# An antibody Fv against a Segatella DUF3244 domain

The surface this antibody covers is a patch of β-strands and adjoining loops on a DUF3244 domain-containing protein from Segatella. The strands offer aromatic side chains, while the loops offer mostly small or polar residues and exposed backbone. All structures and binding outcomes described here are computed, not measured.

Target sequence: MRMPSITRVSADYENGLITVDVKGYTGGVQVFVSDPQGNVVGYTISSVTNNGIVTLNLGSLSEGDYTLNIVLDSATYYGQFDA

Starting Fv: VH: EVQLVQSGPELKKPGASVKVSCKASGYIFTSSLLNWVRQAPGQGLEWMGWILVIVDLATYADDFKGRFVFSLDTSVSTAYLQISSLKAEDTAVYYCERGFTIDNWGQGTLVTVSS VL: DIQVTQSPSSLSASVGDRVTITCITSTDVEDPVNWYQQKPGKVPKLLISGASNKQPGVPSRFSGSGSGTDFTLTISSLQPEDVATYYCLQLRYLPFTFGQGTKVEIK

Folding the sequences together gives this model.
């Protein structure tokens, strides 16, 4: 009997670049970032098979706390980062 | 002064269609997402889904896949909820709401479906 | 779908009382849980985002806590203007689900 795969999502922000690492998942991936006022300042839509890396280049951001949103078929992941 | 102004109340017969509008002002319309939330009379809140305006991409809760359609007209900064084949259980107040981390709700639109 | 169970369904308390409202999710949602206040005849208002982040303009008597499956909204000293129905919302798994609401009244 095999253990079921567990979807794991991790993300990193560095130098205007968001890198999202998705493991144990096949399907669509939406990634978007909101500024402190709730405006979407970047987005990308991609797909992964088993594992994948999704990147979002935000370029220069004004100072503030931003929200990273990662949407898979049945789950979402949220995180904050400072710019 | 962010505002979401919804269309007025609707009285419909079962089997009809309705289109609720949500006109946004005070921000760049394409820079946000909009949620649709339902509240049947005397009942709690129910998330219907969202639309990510910049890419015109809707996500629906399972109970709202099919007869419920989110759409946009960016030329007038307006989002729409269309409900086809109306049923009595569709009677509710329908809200549009901007994002989850900011507090911008439309005033709600009462849709009443009765024979 | 994730079940979100609020307790109590209703409560009645005196001005100045400490009030706690809980939400239990049917699976671990980590921390993206919001709390909303809906006064009678009004639209909902966001109080707390991400389990514990109080929104601007929300009185200091409101606080949120919790992670995983157990989440709490606390009103440290109930005021007459806090009469409302309170909802939690889990934002981890689609479809997002609200708790059924907790009606708060003054004795």
């Amino acid at each position: 009997m095999r253990m079921p795969s567990i979807t794991r999502v991790s993300a990193d922000y560095e130098n205007g670049l968001i890198t999202v690492d998705v493991k144990g998942y096949t399907g669509g991936v939406q990634v978007f970032v909101s500024d402190p006022q709730g405006n979407v300042v970047g987005y990308t839509i991609s797909s992964v098979t088993n594992n994948g890396i999704v990147t979002l280049n935000l370029g220069s951001l004004s100072e503030g706390d931003y929200t990273l949103n990662i949407v898979l078929d049945s789950a979402t992941y949220y995180g904050q980062f400072d710019a | 002064e962010v505002q979401l102004v919804q269309s007025g109340p609707e009285l419909k017969k079962p089997g009809a269609s309705v289109k609720v509008s949500c006109k946004a002002s005070g921000y760049i319309f394409t820079s946000s997402l909009l949620n649709w939330v339902r509240q049947a009379p005397g009942q709690g809140l129910e998330w219907m889904g969202w639309i990510l305006v910049i890419v015109d991409l809707a996500t629906y809760a399972d109970d709202f896949k099919g007869r419920f359609v989110f759409s946009l007209d960016t030329s007038v900064s307006t989002a729409y909820l269309q409900i086809s084949s109306l049923k009595a259980e569709d009677t509710a107040v329908y809200y549009c709401e901007r994002g989850f981390t900011i507090d911008n709700w439309g005033q709600g639109t009462l849709v009443t479906v009765s024979s | 779908d994730i079940q979100v169970t609020q307790s109590p369904s209703s409560l009645s308390a005196s001005v100045g009382d400490r009030v706690t409202i809980t939400c239990i999710t049917s699976t671990d949602v980590e921390d993206p849980v919001n709390w909303y206040q809906q006064k009678p005849g009004k639209v909902p208002k966001l109080l707390i985002s991400g389990a514990s982040n109080k929104q601007p303009g929300v009185p200091s008597r409101f606080s949120g806590s919790g992670s995983g499956t157990d989440f709490t909204l606390t009103i440290s000293s109930l005021q007459p203007e806090d009469v409302a129905t309170y909802y939690c919302l889990q934002l981890r798994y689609l479809p997002f689900t609200f708790g059924q609401g907790t009606k708060v009244e003054i004795k």

Numbering is sequential along each chain. The heavy chain covers target Phe32, Tyr43 and the loop from Gln37 to Val40. The light chain, chiefly through CDR-L3, follows target Ser74 to Tyr78. Each mutant is made from the running best, initially the starting Fv, and compared with it.

## 1. Light-chain Pro32Leu

Light-chain Pro32, in CDR-L1, rests against target Tyr78. With leucine in its place, predicted binding drops sharply. The mutant has no reliable bound structure, so any reason is an inference: the compact proline ring may suit the aromatic neighbour and brace the loop in a way leucine cannot.

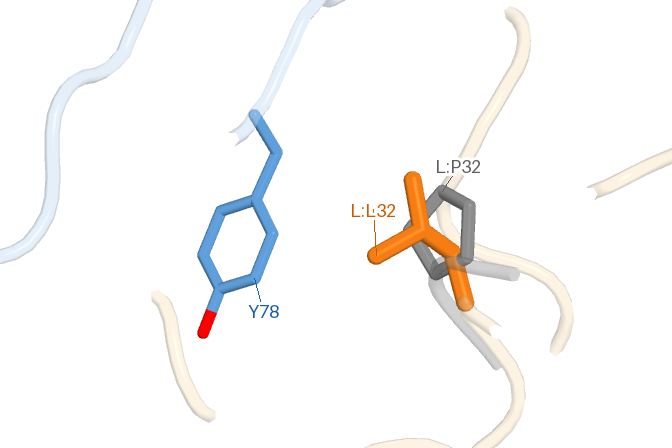
Light-chain Pro32Leu beside target Tyr78, with the old side chain gray, the new one orange and target residues blue. The close-ups each come from a single predicted structure, whose polar contacts are dashed; the description keeps to bonds found in a majority of the models.

## 2. Light-chain Arg92Asn

Light-chain Arg92, in CDR-L3, hydrogen-bonds with target Thr76, partly backbone to backbone, and touches Thr76 and Tyr77. Arg92Asn greatly weakens the modelled interaction. No dependable pose emerges. Asparagine offers the same backbone groups, so the missing ingredient may be arginine's reach or charge.

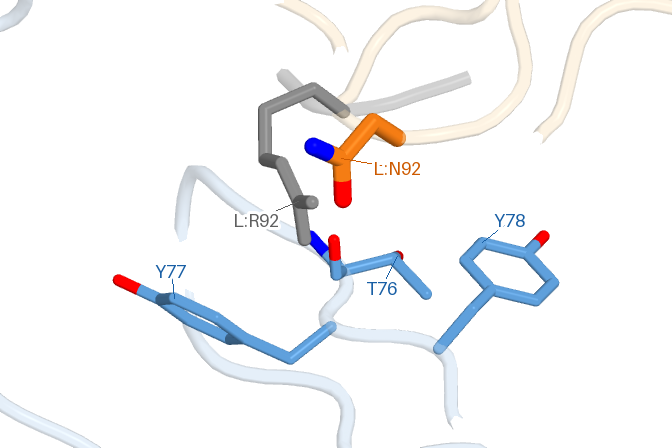
Light-chain Arg92Asn near target Thr76, Tyr77 and Tyr78.

## 3. Heavy-chain Ser31Lys

Heavy-chain Ser31, in CDR-H1, touches and hydrogen-bonds to target Asn39, while its backbone pairs with that of Val40. Swapped into the running best, Ser31Lys boosts predicted binding and is carried forward.

Lysine gives up the hydrogen bond to Asn39 but still lies against it, and the backbone pairing survives. These contacts do not explain the gain, though a positive charge may suit this acidic target.

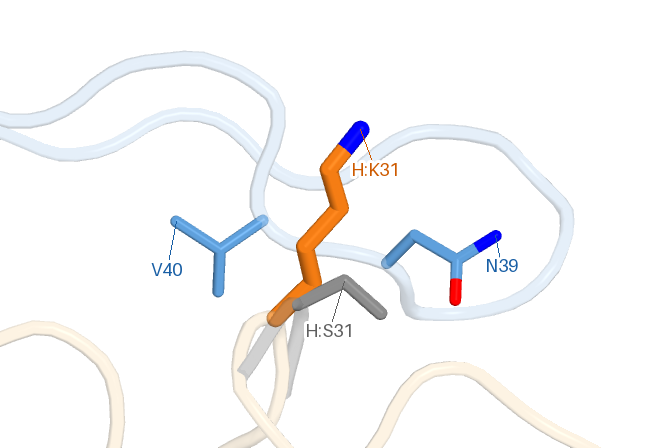
Heavy-chain Ser31Lys beside target Asn39 and Val40.

## 4. Light-chain Tyr93Asn

Light-chain Tyr93, in CDR-L3, covers target Ala75. The Tyr93Asn mutant, set against the running best, is predicted to be a far weaker binder. Its position on the target is uncertain. A small amide is plausibly a poor substitute for a broad ring over alanine's methyl group.

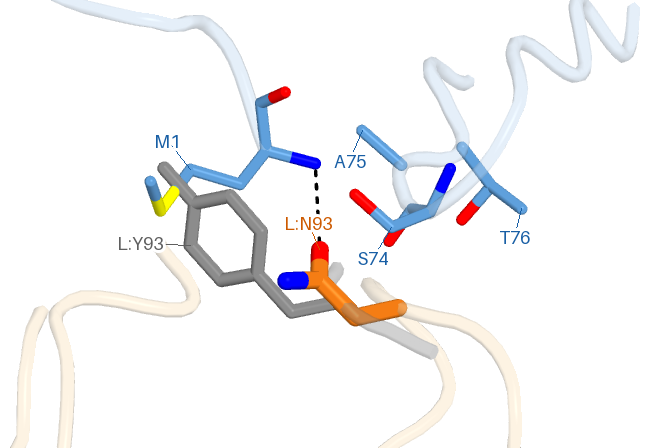
Light-chain Tyr93Asn with target Ser74, Ala75, Thr76 and Met1.

## 5. Light-chain Leu94Phe

Light-chain Leu94, also in CDR-L3, touches target Ser74 and forms a backbone hydrogen bond with it. If Leu94Phe is introduced, binding is expected to improve, and this mutant becomes the running best.

Phenylalanine keeps both interactions and also reaches Val71 and Thr76. The larger ring probably buries more nonpolar surface without disturbing the backbone.

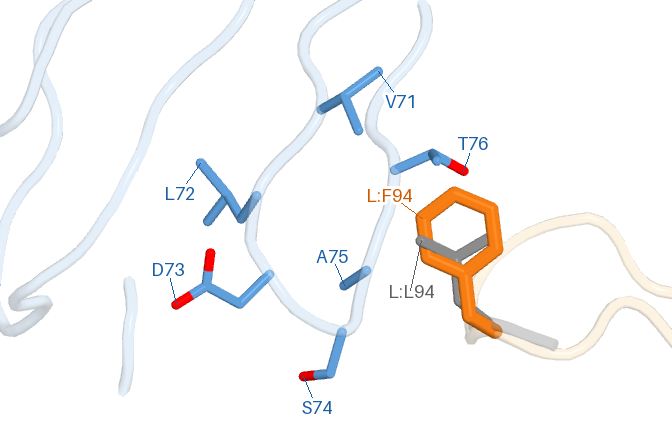
Light-chain Leu94Phe against the target segment from Val71 to Thr76.

## 6. Light-chain Phe94Tyr

Phe94Tyr adds a hydroxyl to the light-chain ring that meets target Val71, Ser74 and Thr76. Computed binding falls steeply, so phenylalanine stays.

Tyrosine retains Val71 and Ser74, including the backbone bond, but loses Thr76. The hydroxyl may be hard to accommodate or costly to bury, shifting the ring.

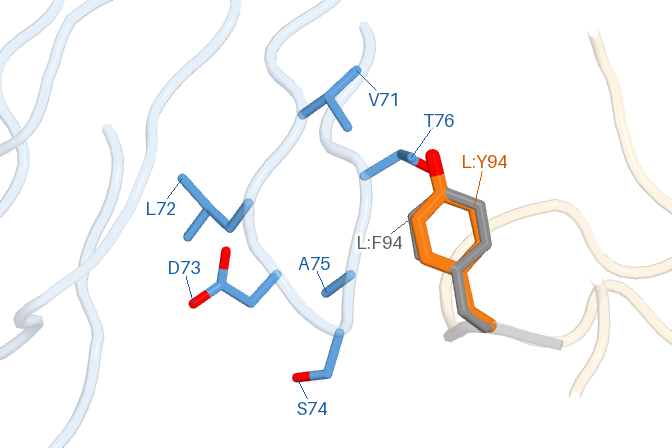
Light-chain Phe94Tyr against the target segment from Val71 to Thr76.

## 7. Heavy-chain Lys31Pro

In the running best, heavy-chain Lys31 touches target Val40 and pairs with its backbone. Lys31Pro substantially weakens the predicted interaction.

Proline still touches Val40, but the hydrogen bond is gone. Unlike serine and lysine, proline has no backbone NH and tightly restricts the chain's conformation, either of which could break the pairing.

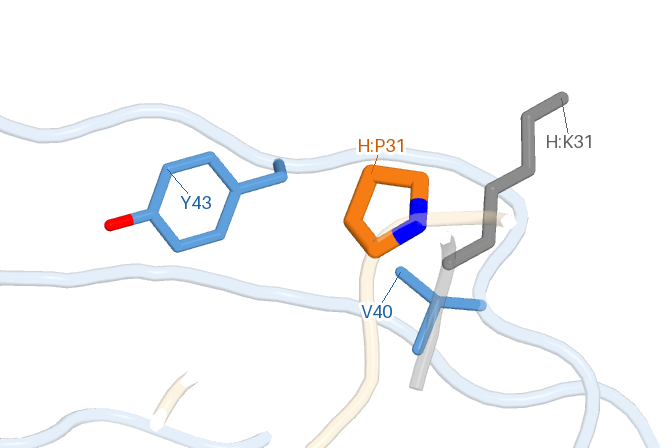
Heavy-chain Lys31Pro near target Val40 and Tyr43, with the old binder laid onto the new pose.

## 8. Light-chain Phe96His

Light-chain Phe96, in CDR-L3, sits against target Thr76. Placed in the running best, Phe96His severely impairs modelled binding.

Histidine only grazes Thr76. Hydrogen bonds also disappear between the light-chain Leu91 backbone and target Tyr78, and between heavy-chain Arg98 and target Asn39. The smaller, more polar ring seems to support the surrounding interface less well.

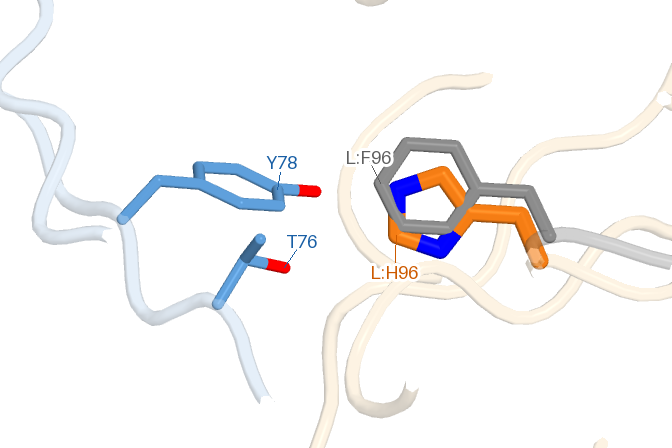
Light-chain Phe96His near target Thr76 and Tyr78.

## 9. Light-chain Leu91Glu

Light-chain Leu91 leans on target Tyr78, and its backbone hydrogen-bonds to Thr76 and Tyr78. The Leu91Glu mutant is a roughly equivalent binder by prediction, and the running best is unchanged.

Glutamate keeps only the bond to Thr76. In the heavy chain, Phe100 replaces Leu33 against target Phe32, and Arg98 loses its contact with Gly38 and its bond to Asn39. The new Phe100 contact may offset some of these losses.

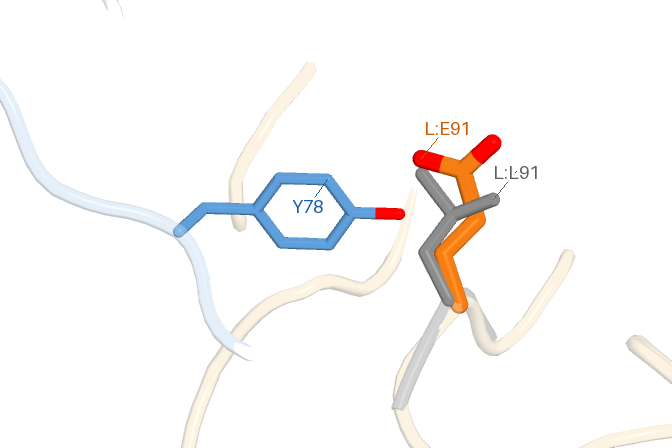
Light-chain Leu91Glu beside target Tyr78.

## 10. Heavy-chain Tyr27Phe + light-chain Glu30Lys

Heavy-chain Tyr27, in CDR-H1, just brushes target Asn39, and light-chain Glu30, in CDR-L1, makes no lasting contact. If both mutations are introduced, binding is predicted to improve, and the pair is carried forward.

Neither new residue touches the target consistently, and heavy-chain Arg98 lets go of Gly38 and Asn39, so contacts do not account for the gain. The charge reversal might help at a distance, but neither mutation can be credited alone.

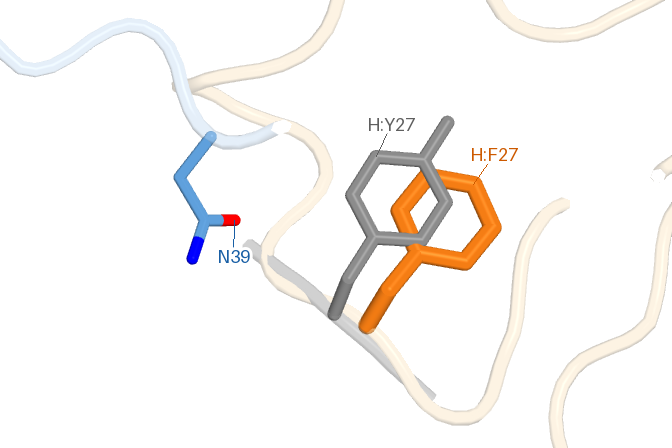
Heavy-chain Tyr27Phe near target Asn39.

## 11. Heavy-chain Ile102Thr + light-chain Pro32Leu

Heavy-chain Ile102, in CDR-H3, touches target Gly38, and light-chain Pro32 meets Tyr78. With both replaced, computed binding drops a long way.

Threonine makes no stable target contact. Leucine still reaches Tyr78, but light-chain Arg92 loses a hydrogen bond to the Thr76 backbone, hinting that Pro32 helps position CDR-L3. Since Pro32Leu fares badly alone, threonine's share is unknown.

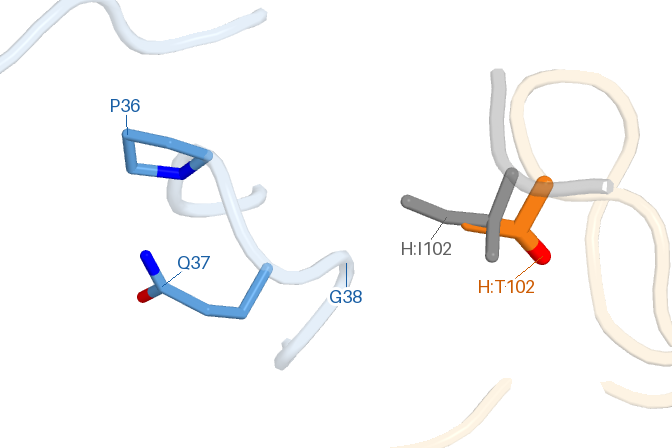
Heavy-chain Ile102Thr near target Pro36, Gln37 and Gly38.

## 12. Light-chain Pro32Leu

The proline against target Tyr78 is now replaced on its own, with lysine nearby at light-chain position 30. Pro32Leu again greatly weakens the predicted interaction. No trustworthy pose results, suggesting that the mutations adopted so far do not relieve the need for proline's shape or rigidity.

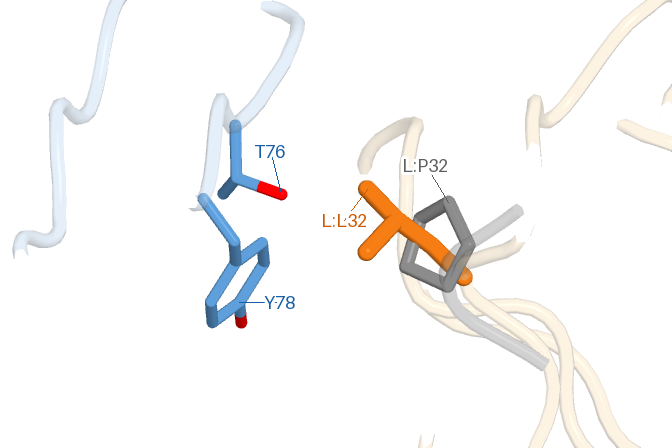
Light-chain Pro32Leu near target Thr76 and Tyr78.

## 13. Heavy-chain Ile54Asn + light-chain Arg92Gln

Heavy-chain Ile54, in CDR-H2, contacts target Val40, while light-chain Arg92 bonds to Thr76 and lies along Tyr77. Swapped into the running best, the pair strongly impairs predicted binding.

The complex cannot be modelled with confidence. Asparagine removes a hydrophobic partner for valine, and glutamine, like the earlier asparagine at position 92, lacks arginine's length and charge. Either mutation could be responsible.

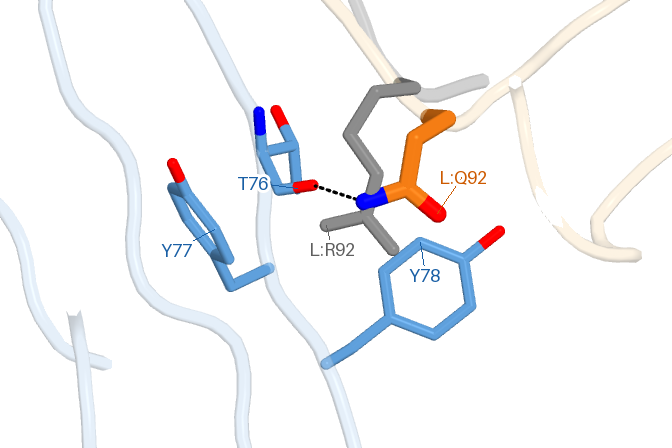
Light-chain Arg92Gln near target Thr76, Tyr77 and Tyr78.

## 14. Light-chain Gln55Lys

Light-chain Gln55, in CDR-L2, has no regular contact with the target. The Gln55Lys mutant is expected to be a weaker binder than the running best.

Lysine also stays clear of the target. Light-chain Phe94 gains target Ala75, but light-chain Leu91 no longer leans on Tyr78, and heavy-chain Ile102 leaves Gly38. The effect appears indirect, and added positive charge evidently does not help everywhere.

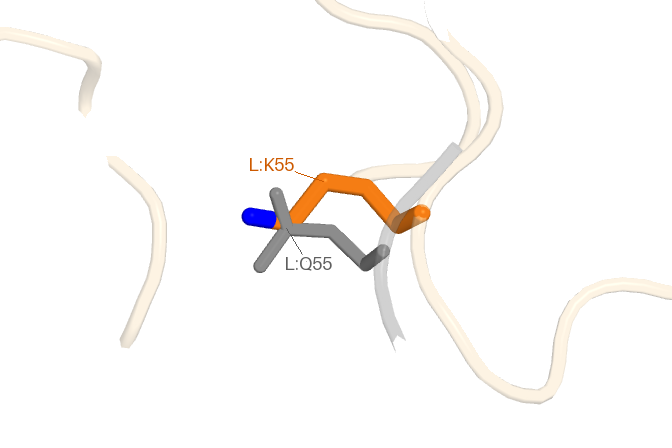
Light-chain Gln55Lys, with no target residue close enough to be drawn.

## 15. Heavy-chain Leu57Glu + light-chain Pro32Leu

Heavy-chain Leu57, in CDR-H2, lightly touches target Gln30 and Tyr43, and light-chain Pro32 rests on Tyr78. If both mutations are introduced, binding is predicted to weaken greatly. No convincing pose is found. Pro32Leu alone gives the same result, so little can be inferred about the glutamate.

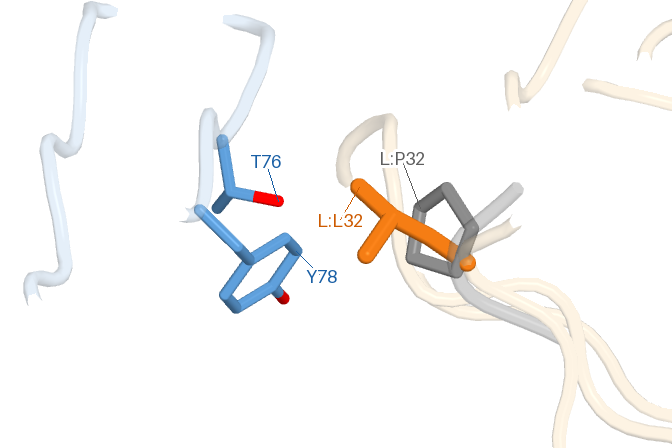
Light-chain Pro32Leu near target Thr76 and Tyr78, with the mutant laid onto the earlier design's pose.

## What this target wants from a binder

The best design overall is mutant 10, carrying heavy-chain Tyr27Phe + Ser31Lys and light-chain Glu30Lys + Leu94Phe. It is predicted to bind far better than the starting Fv, and its interface is modelled with confidence.

Final Fv: VH: EVQLVQSGPELKKPGASVKVSCKASGFIFTKSLLNWVRQAPGQGLEWMGWILVIVDLATYADDFKGRFVFSLDTSVSTAYLQISSLKAEDTAVYYCERGFTIDNWGQGTLVTVSS VL: DIQVTQSPSSLSASVGDRVTITCITSTDVKDPVNWYQQKPGKVPKLLISGASNKQPGVPSRFSGSGSGTDFTLTISSLQPEDVATYYCLQLRYFPFTFGQGTKVEIK

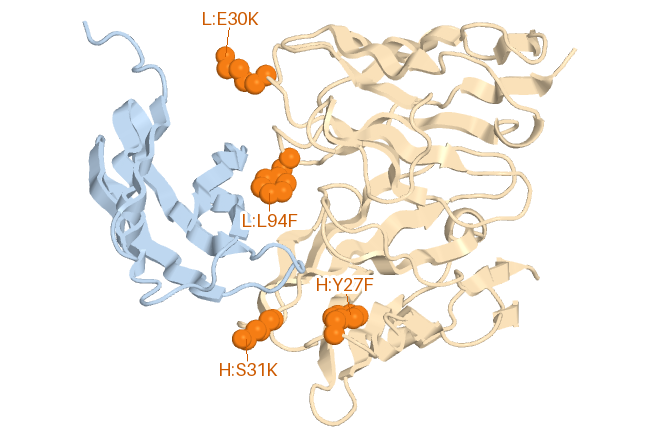
The whole final complex, with the target pale blue, the binder pale orange and side chains that differ from the start as orange spheres.

In the light chain, the predictions favor a CDR-L3 whose backbone hydrogen-bonds to target Ser74, Thr76 and Tyr78. They favor a long, basic Arg92 beside target Tyr77, an aromatic Tyr93 over Ala75, and nonpolar phenylalanine rings at 94 and 96 against Thr76, the former also reaching Val71. Compact Pro32 is preferred against target Tyr78, while position 91 tolerates glutamate.

In the heavy chain, they favor lysine at 31, with its backbone free to pair with target Val40. Hydrophobic Leu33, Trp50, Leu52, Ile54 and Val55 cover target Phe32, Val40, Tyr43 and Val71, while Arg98 bonds to the Gln37 backbone and Ile102 meets Gly38. None of these is tested alone. Heavy-chain Phe27 and light-chain Lys30 are supported only as a pair.

The predictions argue against proline at heavy-chain 31 and, in the light chain, against leucine at 32, lysine at 55, asparagine at 92 or 93, and more polar rings at 94 or 96.